# Varying a nanobody against a Brassica S-protein homolog

The target is an S-protein homolog from Brassica.

Target sequence: MNHLIIFMLVLAMCSCFKESSGCAPGTTPNTLRFKNQLGGAHVLNVHCSSNRGESKGSKPVLFNEIYSFPVEEKGQGRIVWKCELRDVKSRTRVMIWRAYRGASNVRCGEIREYIAELKGVSLMKNNKPAKEFFHWAKG

Starting nanobody, numbered sequentially along its chain: EVQLVESGGGLVQPGRSLTLSCAASGFTIIGYLMGWYRQAPGKQRELVAAIFDTSSSYADSVKGRFTISRDNAKNSIYLQMNSLRPEDTALYYCAAYNLPLRLDYWGQGTQVTVSS

Predicted structure:
Amino acid sequence: MNHLIIFMLVLAMCSCFKESSGCAPGTTPNTLRFKNQLGGAHVLNVHCSSNRGESKGSKPVLFNEIYSFPVEEKGQGRIVWKCELRDVKSRTRVMIWRAYRGASNVRCGEIREYIAELKGVSLMKNNKPAKEFFHWAKG
Amino acid sequence: EVQLVESGGGLVQPGRSLTLSCAASGFTIIGYLMGWYRQAPGKQRELVAAIFDTSSSYADSVKGRFTISRDNAKNSIYLQMNSLRPEDTALYYCAAYNLPLRLDYWGQGTQVTVSS
């Protein structure tokens, strides 16, 4: 059998198995990430939904734990993830905001990490501290 | 009526093991955030271990020594406590949290005392 035919068949089979992100295979996906730094007696509930009709449902995040999911920027319009953070059983620690917004040029490897603390929520962009600090709203 | 009933507490020597049980009635534990909390005298209540769906997590002070588990058929959760220390002495509570409704349920607690 011709080596070119075998090579083309292998490439075609690999292409058929992967239809995931707009990022090349082997690259790091964009990531939205949440860390619970509220304290040992607190559980952080994270609920995110997108402008493309996706919902992650309620996800509890224990103290010192991290919850993350990949964000696909490729698609119609800019992706927006709207999230609610709630300190479980707290009547005063709720935040609802646009936690992730895609760029006009599709990116890969973007990491947005929100760190929930008693005083509010800080932001890490690509593992570096950002200037943004978000205050809890009364829920 | 929703109830959580803990059992299995007692007085044990350091280094020994205990298994706590929590039986739930009035609801199915499937889909609930279930947890073990403890409160030592004069201290704030703290989360020891939690389980949701297939994931579990532990306070740093008990990680590697305690294991939370769930038996859906018995509608129960358990806390296996190994290598017990005097600082593990506390009243241990089972808790269930309904995330969509933001409602919590608590048991009466079971006492664990670790002393020589």
């Amino acid at each position: 059998m011709n080596h070119l035919i075998i090579f083309m068949l292998v490439l075609a089979m690999c292409s058929c198995f992967k239809e995931s992100s707009g990022c090349a295979p082997g690259t790091t996906p964009n990531t939205l990430r949440f860390k619970n730094q509220l304290g040992g007696a607190h559980v952080l509930n994270v609920h995110c939904s997108s402008n493309r009709g996706e919902s992650k449902g309620s996800k509890p995040v224990l103290f010192n734990e991290i919850y993350s999911f990949p964000v696909e920027e490729k698609g119609q319009g800019r992706i927006v993830w709207k999230c609610e953070l709630r300190d479980v059983k707290s009547r005063t620690r709720v935040m609802i905001w646009r936690a992730y917004r895609g760029a006009s040029n599709v990116r890969c490897g973007e990491i947005r990490e929100y760190i929930a603390e008693l005083k509010g929520v800080s932001l890490m962009k690509n593992n570096k501290p950002a200037k943004e600090f978000f205050h809890w709203a009364k829920g | 009526e929703v109830q959580l009933v803990e059992s299995g507490g007692g007085l044990v020597q350091p280094g020994r093991s205990l298994t706590l049980s929590c039986a739930a009635s009035g609801f199915t534990i499937i889909g609930y955030l279930m947890g073990w909390y403890r409160q030592a005298p004069g201290k704030q209540r703290e989360l020891v271990a939690a389980i949701f769906d297939t994931s579990s997590s532990y306070a740093d002070s008990v990680k590697g020594r305690f294991t939370i588990s769930r038996d859906n058929a018995k509608n129960s959760i358990y806390l296996q406590m190994n290598s017990l220390r005097p600082e593990d002495t506390a009243l241990y509570y089972c808790a269930a949290y309904n995330l969509p409704l933001r409602l919590d349920y608590w048991g009466q607690g079971t006492q664990v005392t670790v002393s020589s």

All structures and binding outcomes here are computational predictions, and none has been measured.

## The CDR loops and the surface around target Pro60

What happens on mutating the binder's alanine 50 to methionine in CDR2, with leucine 99 to histidine and aspartate 104 to glutamate in CDR3? Ala50 rests on target Leu62, Leu99 meets target Asn45, and Asp104 grazes target Lys89.

The combination is predicted to impair binding severely. No reliable pose emerges, so crowding by methionine and the loss of a nonpolar leucine are only possible causes.

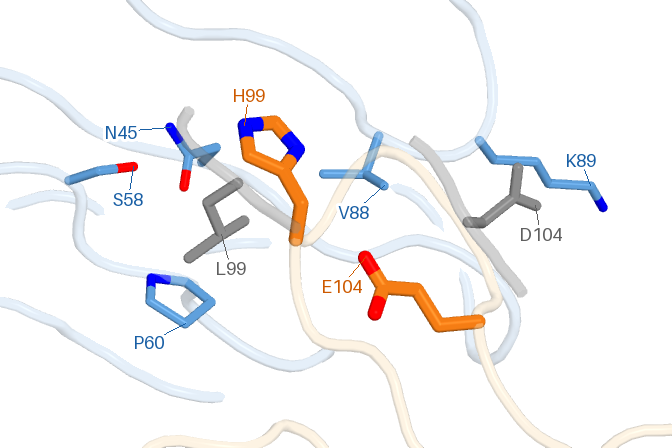
Leucine 99 to histidine and aspartate 104 to glutamate near target Asn45 and Lys89, with old side chains gray, new ones orange and target residues blue. The close-ups each come from a single predicted structure, whose polar contacts are dashed; a bond that most other predictions lack is treated as absent in the text.

How does the binder fare with serine 57 to glycine, tyrosine 97 to isoleucine and leucine 99 to threonine? Ser57 in CDR2 touches target Leu62, Tyr97 in CDR3 covers target Val88 and Lys89, and Leu99 meets target Asn45.

Predicted binding is impaired, and the binder's placement is uncertain. All three side chains shrink, which may leave gaps.

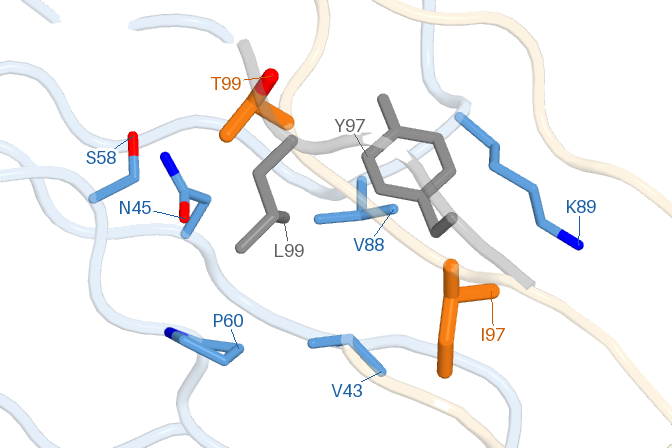
Leucine 99 to threonine and tyrosine 97 to isoleucine, overlaid on the earlier pose near target Asn45, Val88 and Lys89.

What about phenylalanine 52 to aspartate, where a CDR2 ring lies against target Pro60?

This mutation alone is predicted to impair binding greatly. The new contacts are unresolved, but aromatic rings stack well on proline, and a small charged group probably cannot substitute.

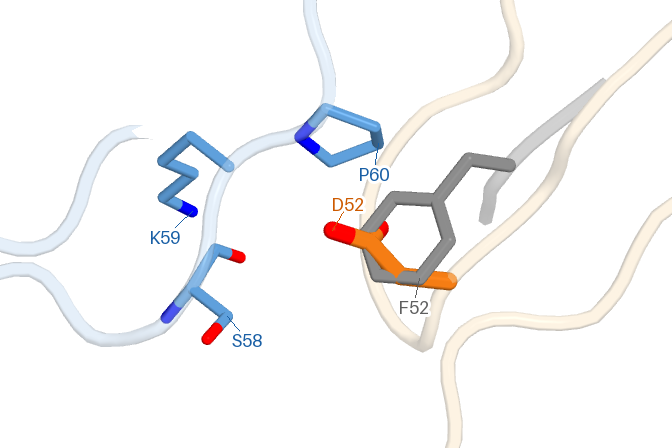
Phenylalanine 52 to aspartate beside target Ser58, Lys59 and Pro60.

What if phenylalanine 52 to histidine comes with serine 56 to threonine and tyrosine 97 to phenylalanine? Phe52 touches target Pro60, Ser56 has no steady partner, and Tyr97 meets target Val88 and Lys89.

The variant is expected to impair binding and has no dependable pose. Histidine, smaller and more polar, may cover the proline less well, though its effect is not isolated.

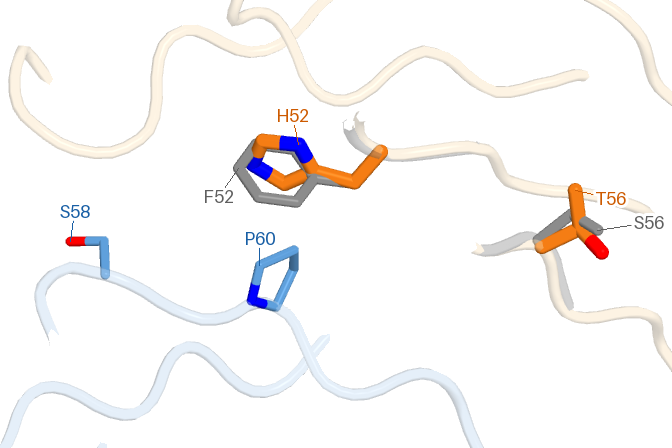
Phenylalanine 52 to histidine and serine 56 to threonine, overlaid on the earlier pose near target Ser58 and Pro60.

What follows from leucine 33 to valine, phenylalanine 52 to tyrosine and serine 56 to threonine? Leu33 in CDR1 spans target Val43 and Pro60, Phe52 shares that proline, and Ser56 makes no lasting contact.

Together they are predicted to improve binding, and this variant becomes the template, the design on which further mutations are made. In a shifted pose, Val33 keeps only target Pro60, Tyr52 reaches both target Pro60 and Leu62, and Thr56 brushes the latter.

Elsewhere, the binder's Leu47 gains target Ala41, and its Asp104 forms a salt bridge with target Lys89, which no longer sits near the binder's like-charged Arg45. Broader packing and better charge pairing plausibly both contribute.

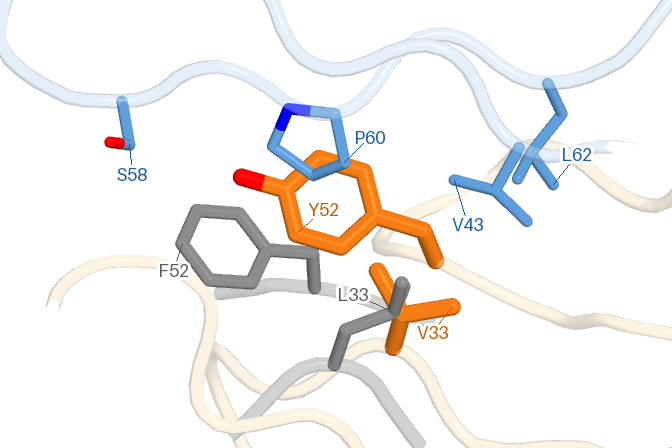
Leucine 33 to valine and phenylalanine 52 to tyrosine near target Val43, Pro60 and Leu62.

## CDR2 and target Leu62

The template's Ser55 lies against target Leu62 and Glu65 and hydrogen-bonds to the glutamate. What does serine 55 to aspartate do?

Modelled binding is sharply impaired. No pose is trustworthy, but a likely reason is that a hydrogen-bond donor gives way to a negative charge facing another.

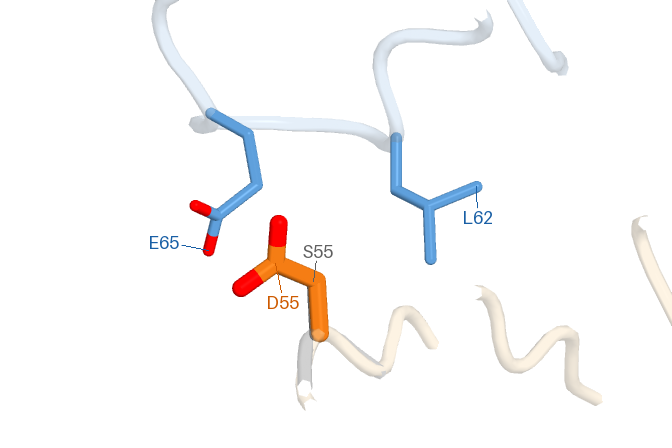
Serine 55 to aspartate, overlaid on the earlier pose beside target Leu62 and Glu65.

What if serine 55 to aspartate is joined by serine 57 to leucine and arginine 102 to glutamine? Both serines touch target Leu62, while Arg102 in CDR3 forms a salt bridge with target Glu84 and leans on the like-charged target Arg86.

This set is also predicted to impair binding heavily, leaving the pose unsettled. Any relief of repulsion between the arginines may be outweighed by the aspartate, the bulkier leucine or the lost salt bridge.

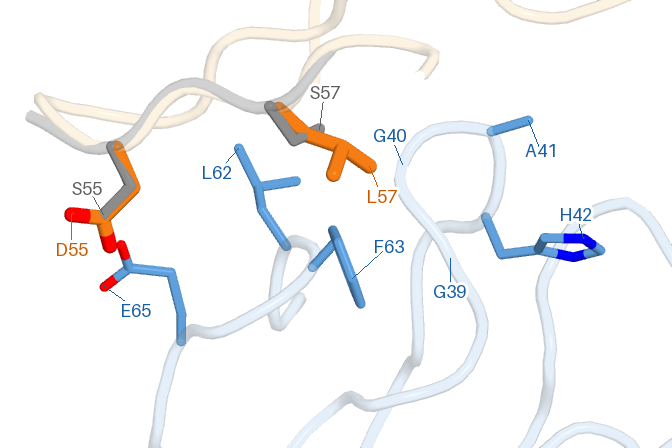
Serine 57 to leucine and serine 55 to aspartate, overlaid on the earlier pose near target Gly40, Leu62 and Glu65.

How do valine 33 to leucine, tyrosine 52 to tryptophan and asparagine 98 to proline perform? Val33 touches target Pro60, Tyr52 covers target Pro60 and Leu62, and Asn98 in CDR3 has no steady partner.

They are predicted to impair binding markedly, with no credible placement. Two larger side chains might crowd the target's proline, or the new proline might distort CDR3.

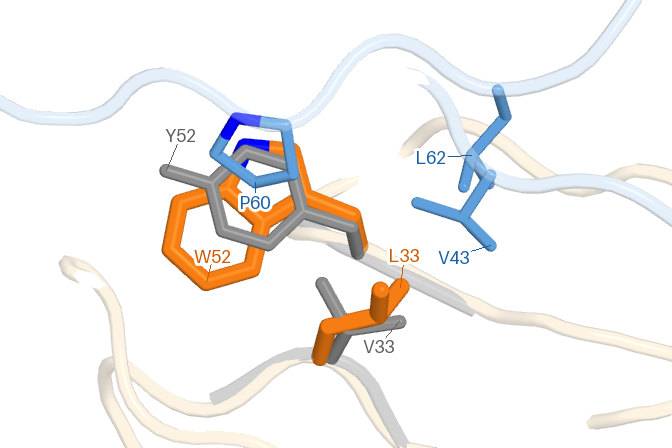
Tyrosine 52 to tryptophan and valine 33 to leucine, overlaid on the earlier pose near target Val43, Pro60 and Leu62.

## CDR1 and CDR3 across target Val43, Pro60 and Val88

The template's Tyr97 rests on target Lys89. What comes of tyrosine 97 to phenylalanine alone?

Removing the hydroxyl is predicted to improve binding, and Phe97 joins the template. The ring only skims target Val88, so the contacts do not explain the gain. Perhaps a hydroxyl is costly to shield from water here.

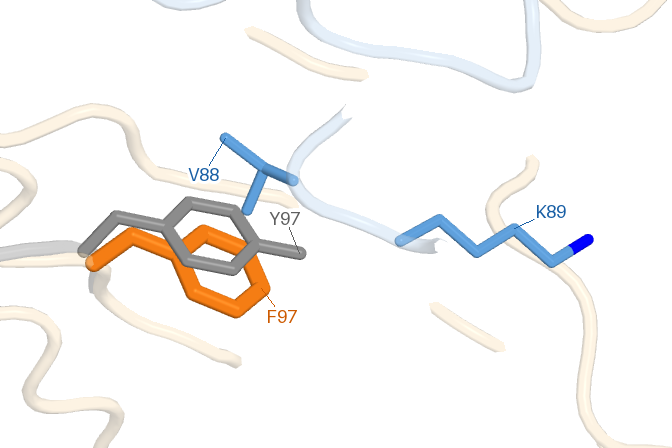
Tyrosine 97 to phenylalanine beside target Val88 and Lys89.

With the binder's Val33 against target Pro60, what does valine 33 to leucine do by itself?

Predicted binding is strongly impaired. Leu33 meets target Val43 instead, and the pose shifts: Tyr52 loses target Leu62, and Ser55 loses target Glu65. In this setting, the longer side chain seems to displace CDR2.

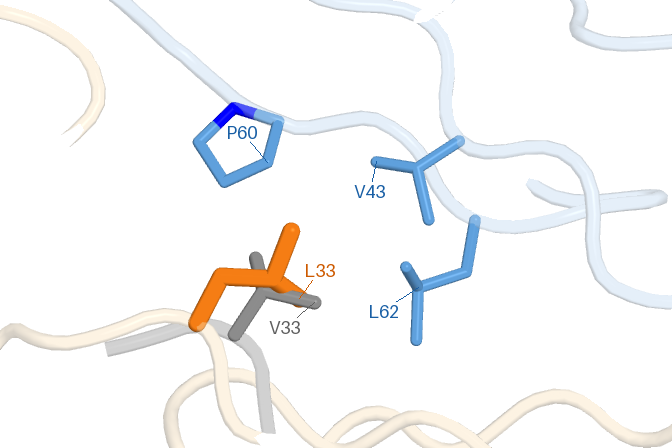
Valine 33 to leucine near target Val43, Pro60 and Leu62.

What if valine 33 to leucine accompanies tyrosine 52 to histidine and phenylalanine 97 to tyrosine? Val33 touches target Pro60, Tyr52 spans target Pro60 and Leu62, and Phe97 grazes target Val88.

The trio is computed to impair binding substantially. As the binder moves, Leu33 meets target Pro60 and Val88, His52 meets target Ser58 and Pro60, and Tyr97 rests on target Val88. However, positions 52 and 55 leave target Leu62, Ser55 leaves target Glu65, and Pro100 leaves target Ser58. These losses apparently outweigh the new contacts.

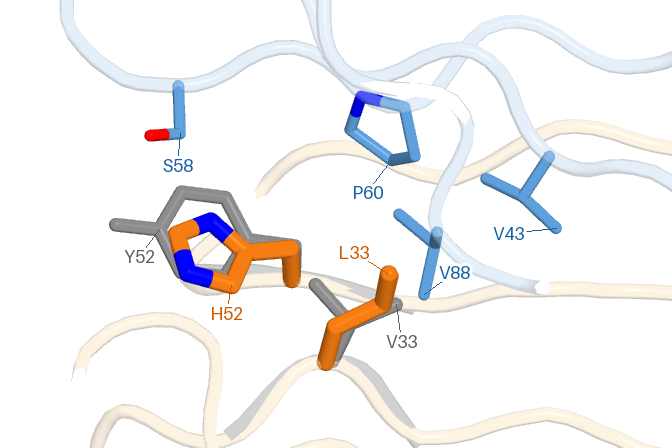
Valine 33 to leucine and tyrosine 52 to histidine near target Ser58, Pro60 and Val88, with the old binder overlaid on the new pose.

What results from serine 55 to threonine, alanine 59 to glycine and leucine 99 to lysine? Ser55 touches target Leu62 and Glu65, Ala59 brushes target Gly40 and Ala41, and Leu99 nestles among target Asn45, Pro60 and Val88.

The prediction is badly impaired binding and no clear pose. Lysine's charge may be unwelcome in a largely nonpolar niche, although the CDR2 mutations could contribute.

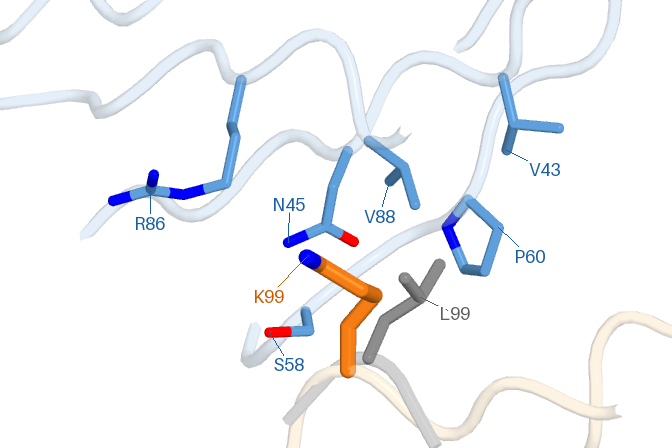
Leucine 99 to lysine, overlaid on the earlier pose among target Asn45, Pro60 and Val88.

Pro100 in CDR3 sits against target Ser58. How does proline 100 to glycine affect the design?

It is predicted to impair binding severely. Gly100 hardly reaches the serine, and losing the ring probably both removes packing and loosens the loop.

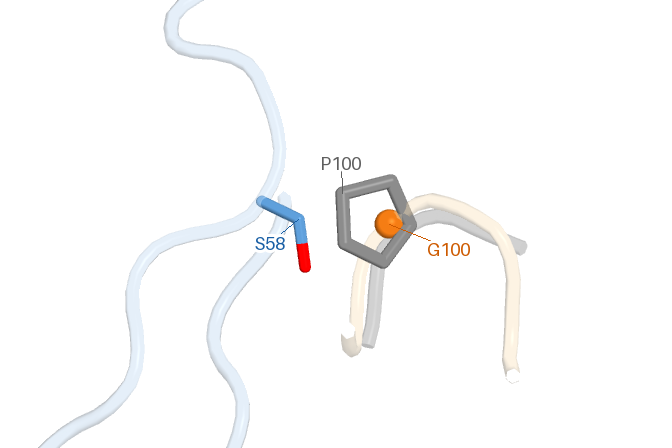
Proline 100 to glycine beside target Ser58.

What about tyrosine 32 to isoleucine, valine 33 to leucine and asparagine 98 to aspartate? Of these binder residues, only Val33 has a steady partner, target Pro60.

The variant is predicted to improve binding, and all three mutations enter the template. Leu33 spans target Val43 and Pro60, while Ile32 and Asp98 make no lasting contact. Since leucine alone fares poorly on the same template, one or both companions may reshape the loops to accommodate it.

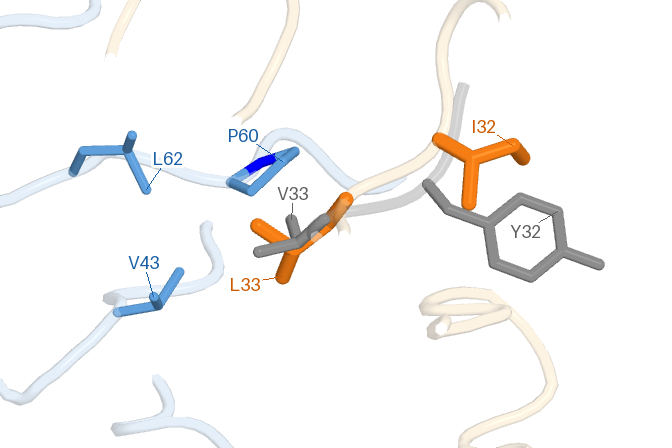
Valine 33 to leucine and tyrosine 32 to isoleucine near target Val43, Pro60 and Leu62.

## The target's Gly40 loop and its Arg86 to Lys89 stretch

How does the template respond to alanine 50 to valine, serine 57 to isoleucine and arginine 102 to asparagine? Ala50 grazes target Val43 and Leu62, Ser57 touches target Leu62 and hydrogen-bonds to the backbone of target Gly40, and Arg102 lies near target Arg86.

Expected binding is greatly impaired, and the contacts cannot be assigned. Isoleucine lacks serine's hydrogen-bonding hydroxyl, and two branched side chains may overfill the space around target Leu62.

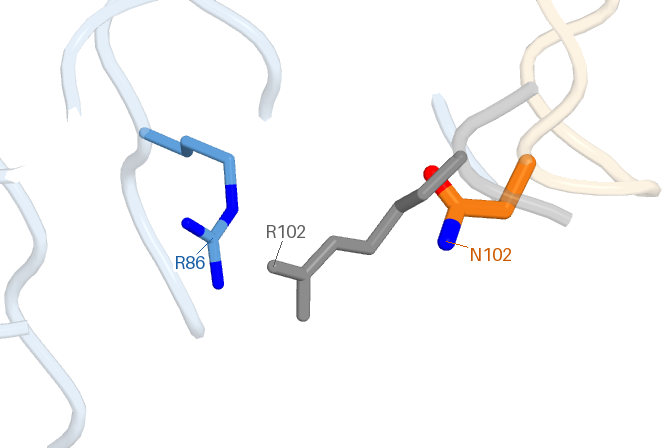
Arginine 102 to asparagine, overlaid on the earlier pose beside target Arg86.

What does serine 57 to glutamine do alone, at that same contact with target Gly40 and Leu62?

It is predicted to impair binding drastically, and no convincing pose results. Glutamine can form hydrogen bonds, but is probably too long to do so where serine fits.

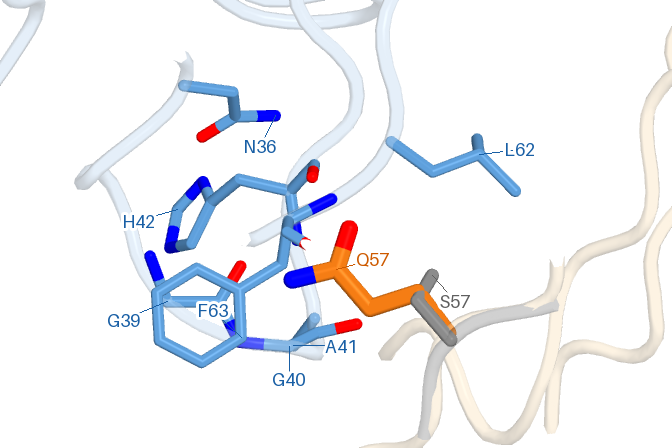
Serine 57 to glutamine, overlaid on the earlier pose near target Gly40 and Leu62.

The template's Phe97 now lies against target Val88 and Lys89. What follows from phenylalanine 97 to tyrosine?

Adding the hydroxyl is predicted to impair binding. Tyr97 keeps both partners, so the contacts offer no explanation, but the result agrees with the earlier preference for a nonpolar ring.

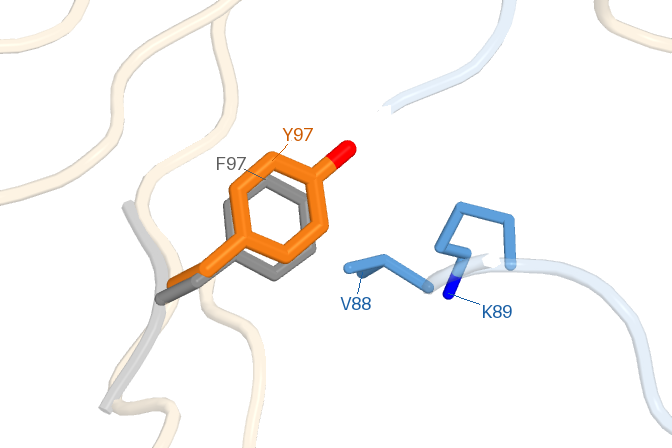
Phenylalanine 97 to tyrosine beside target Val88 and Lys89.

## The whole interface

The best design carries tyrosine 32 to isoleucine, phenylalanine 52 to tyrosine, serine 56 to threonine, tyrosine 97 to phenylalanine and asparagine 98 to aspartate, with position 33 back at leucine. It is predicted to bind far better than the starting nanobody, through a confidently modelled interface.

Its sequence is: EVQLVESGGGLVQPGRSLTLSCAASGFTIIGILMGWYRQAPGKQRELVAAIYDTSTSYADSVKGRFTISRDNAKNSIYLQMNSLRPEDTALYYCAAFDLPLRLDYWGQGTQVTVSS

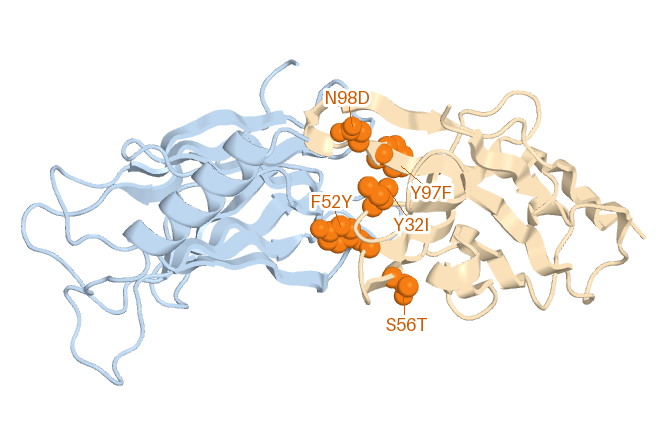
The final complex, with the target pale blue, the binder pale orange and side chains that differ from the start as orange spheres.

The predictions favor a binder that covers the target's nonpolar Val43, Pro60, Leu62 and Val88. That means an aromatic ring such as tyrosine at binder position 52, phenylalanine over tyrosine at 97, and probably leucine at 99, which is never varied alone. Leucine suits position 33 only in the right surroundings, here with Ile32 and Asp98.

Around this core, they favor small serines at binder positions 55 and 57, facing target Glu65 and the backbone of target Gly40, and proline at 100 against target Ser58. The favored pose also pairs the binder's Asp104 with target Lys89. They disfavor negative charge at binder positions 52 and 55, longer side chains at 57, and glycine at 100.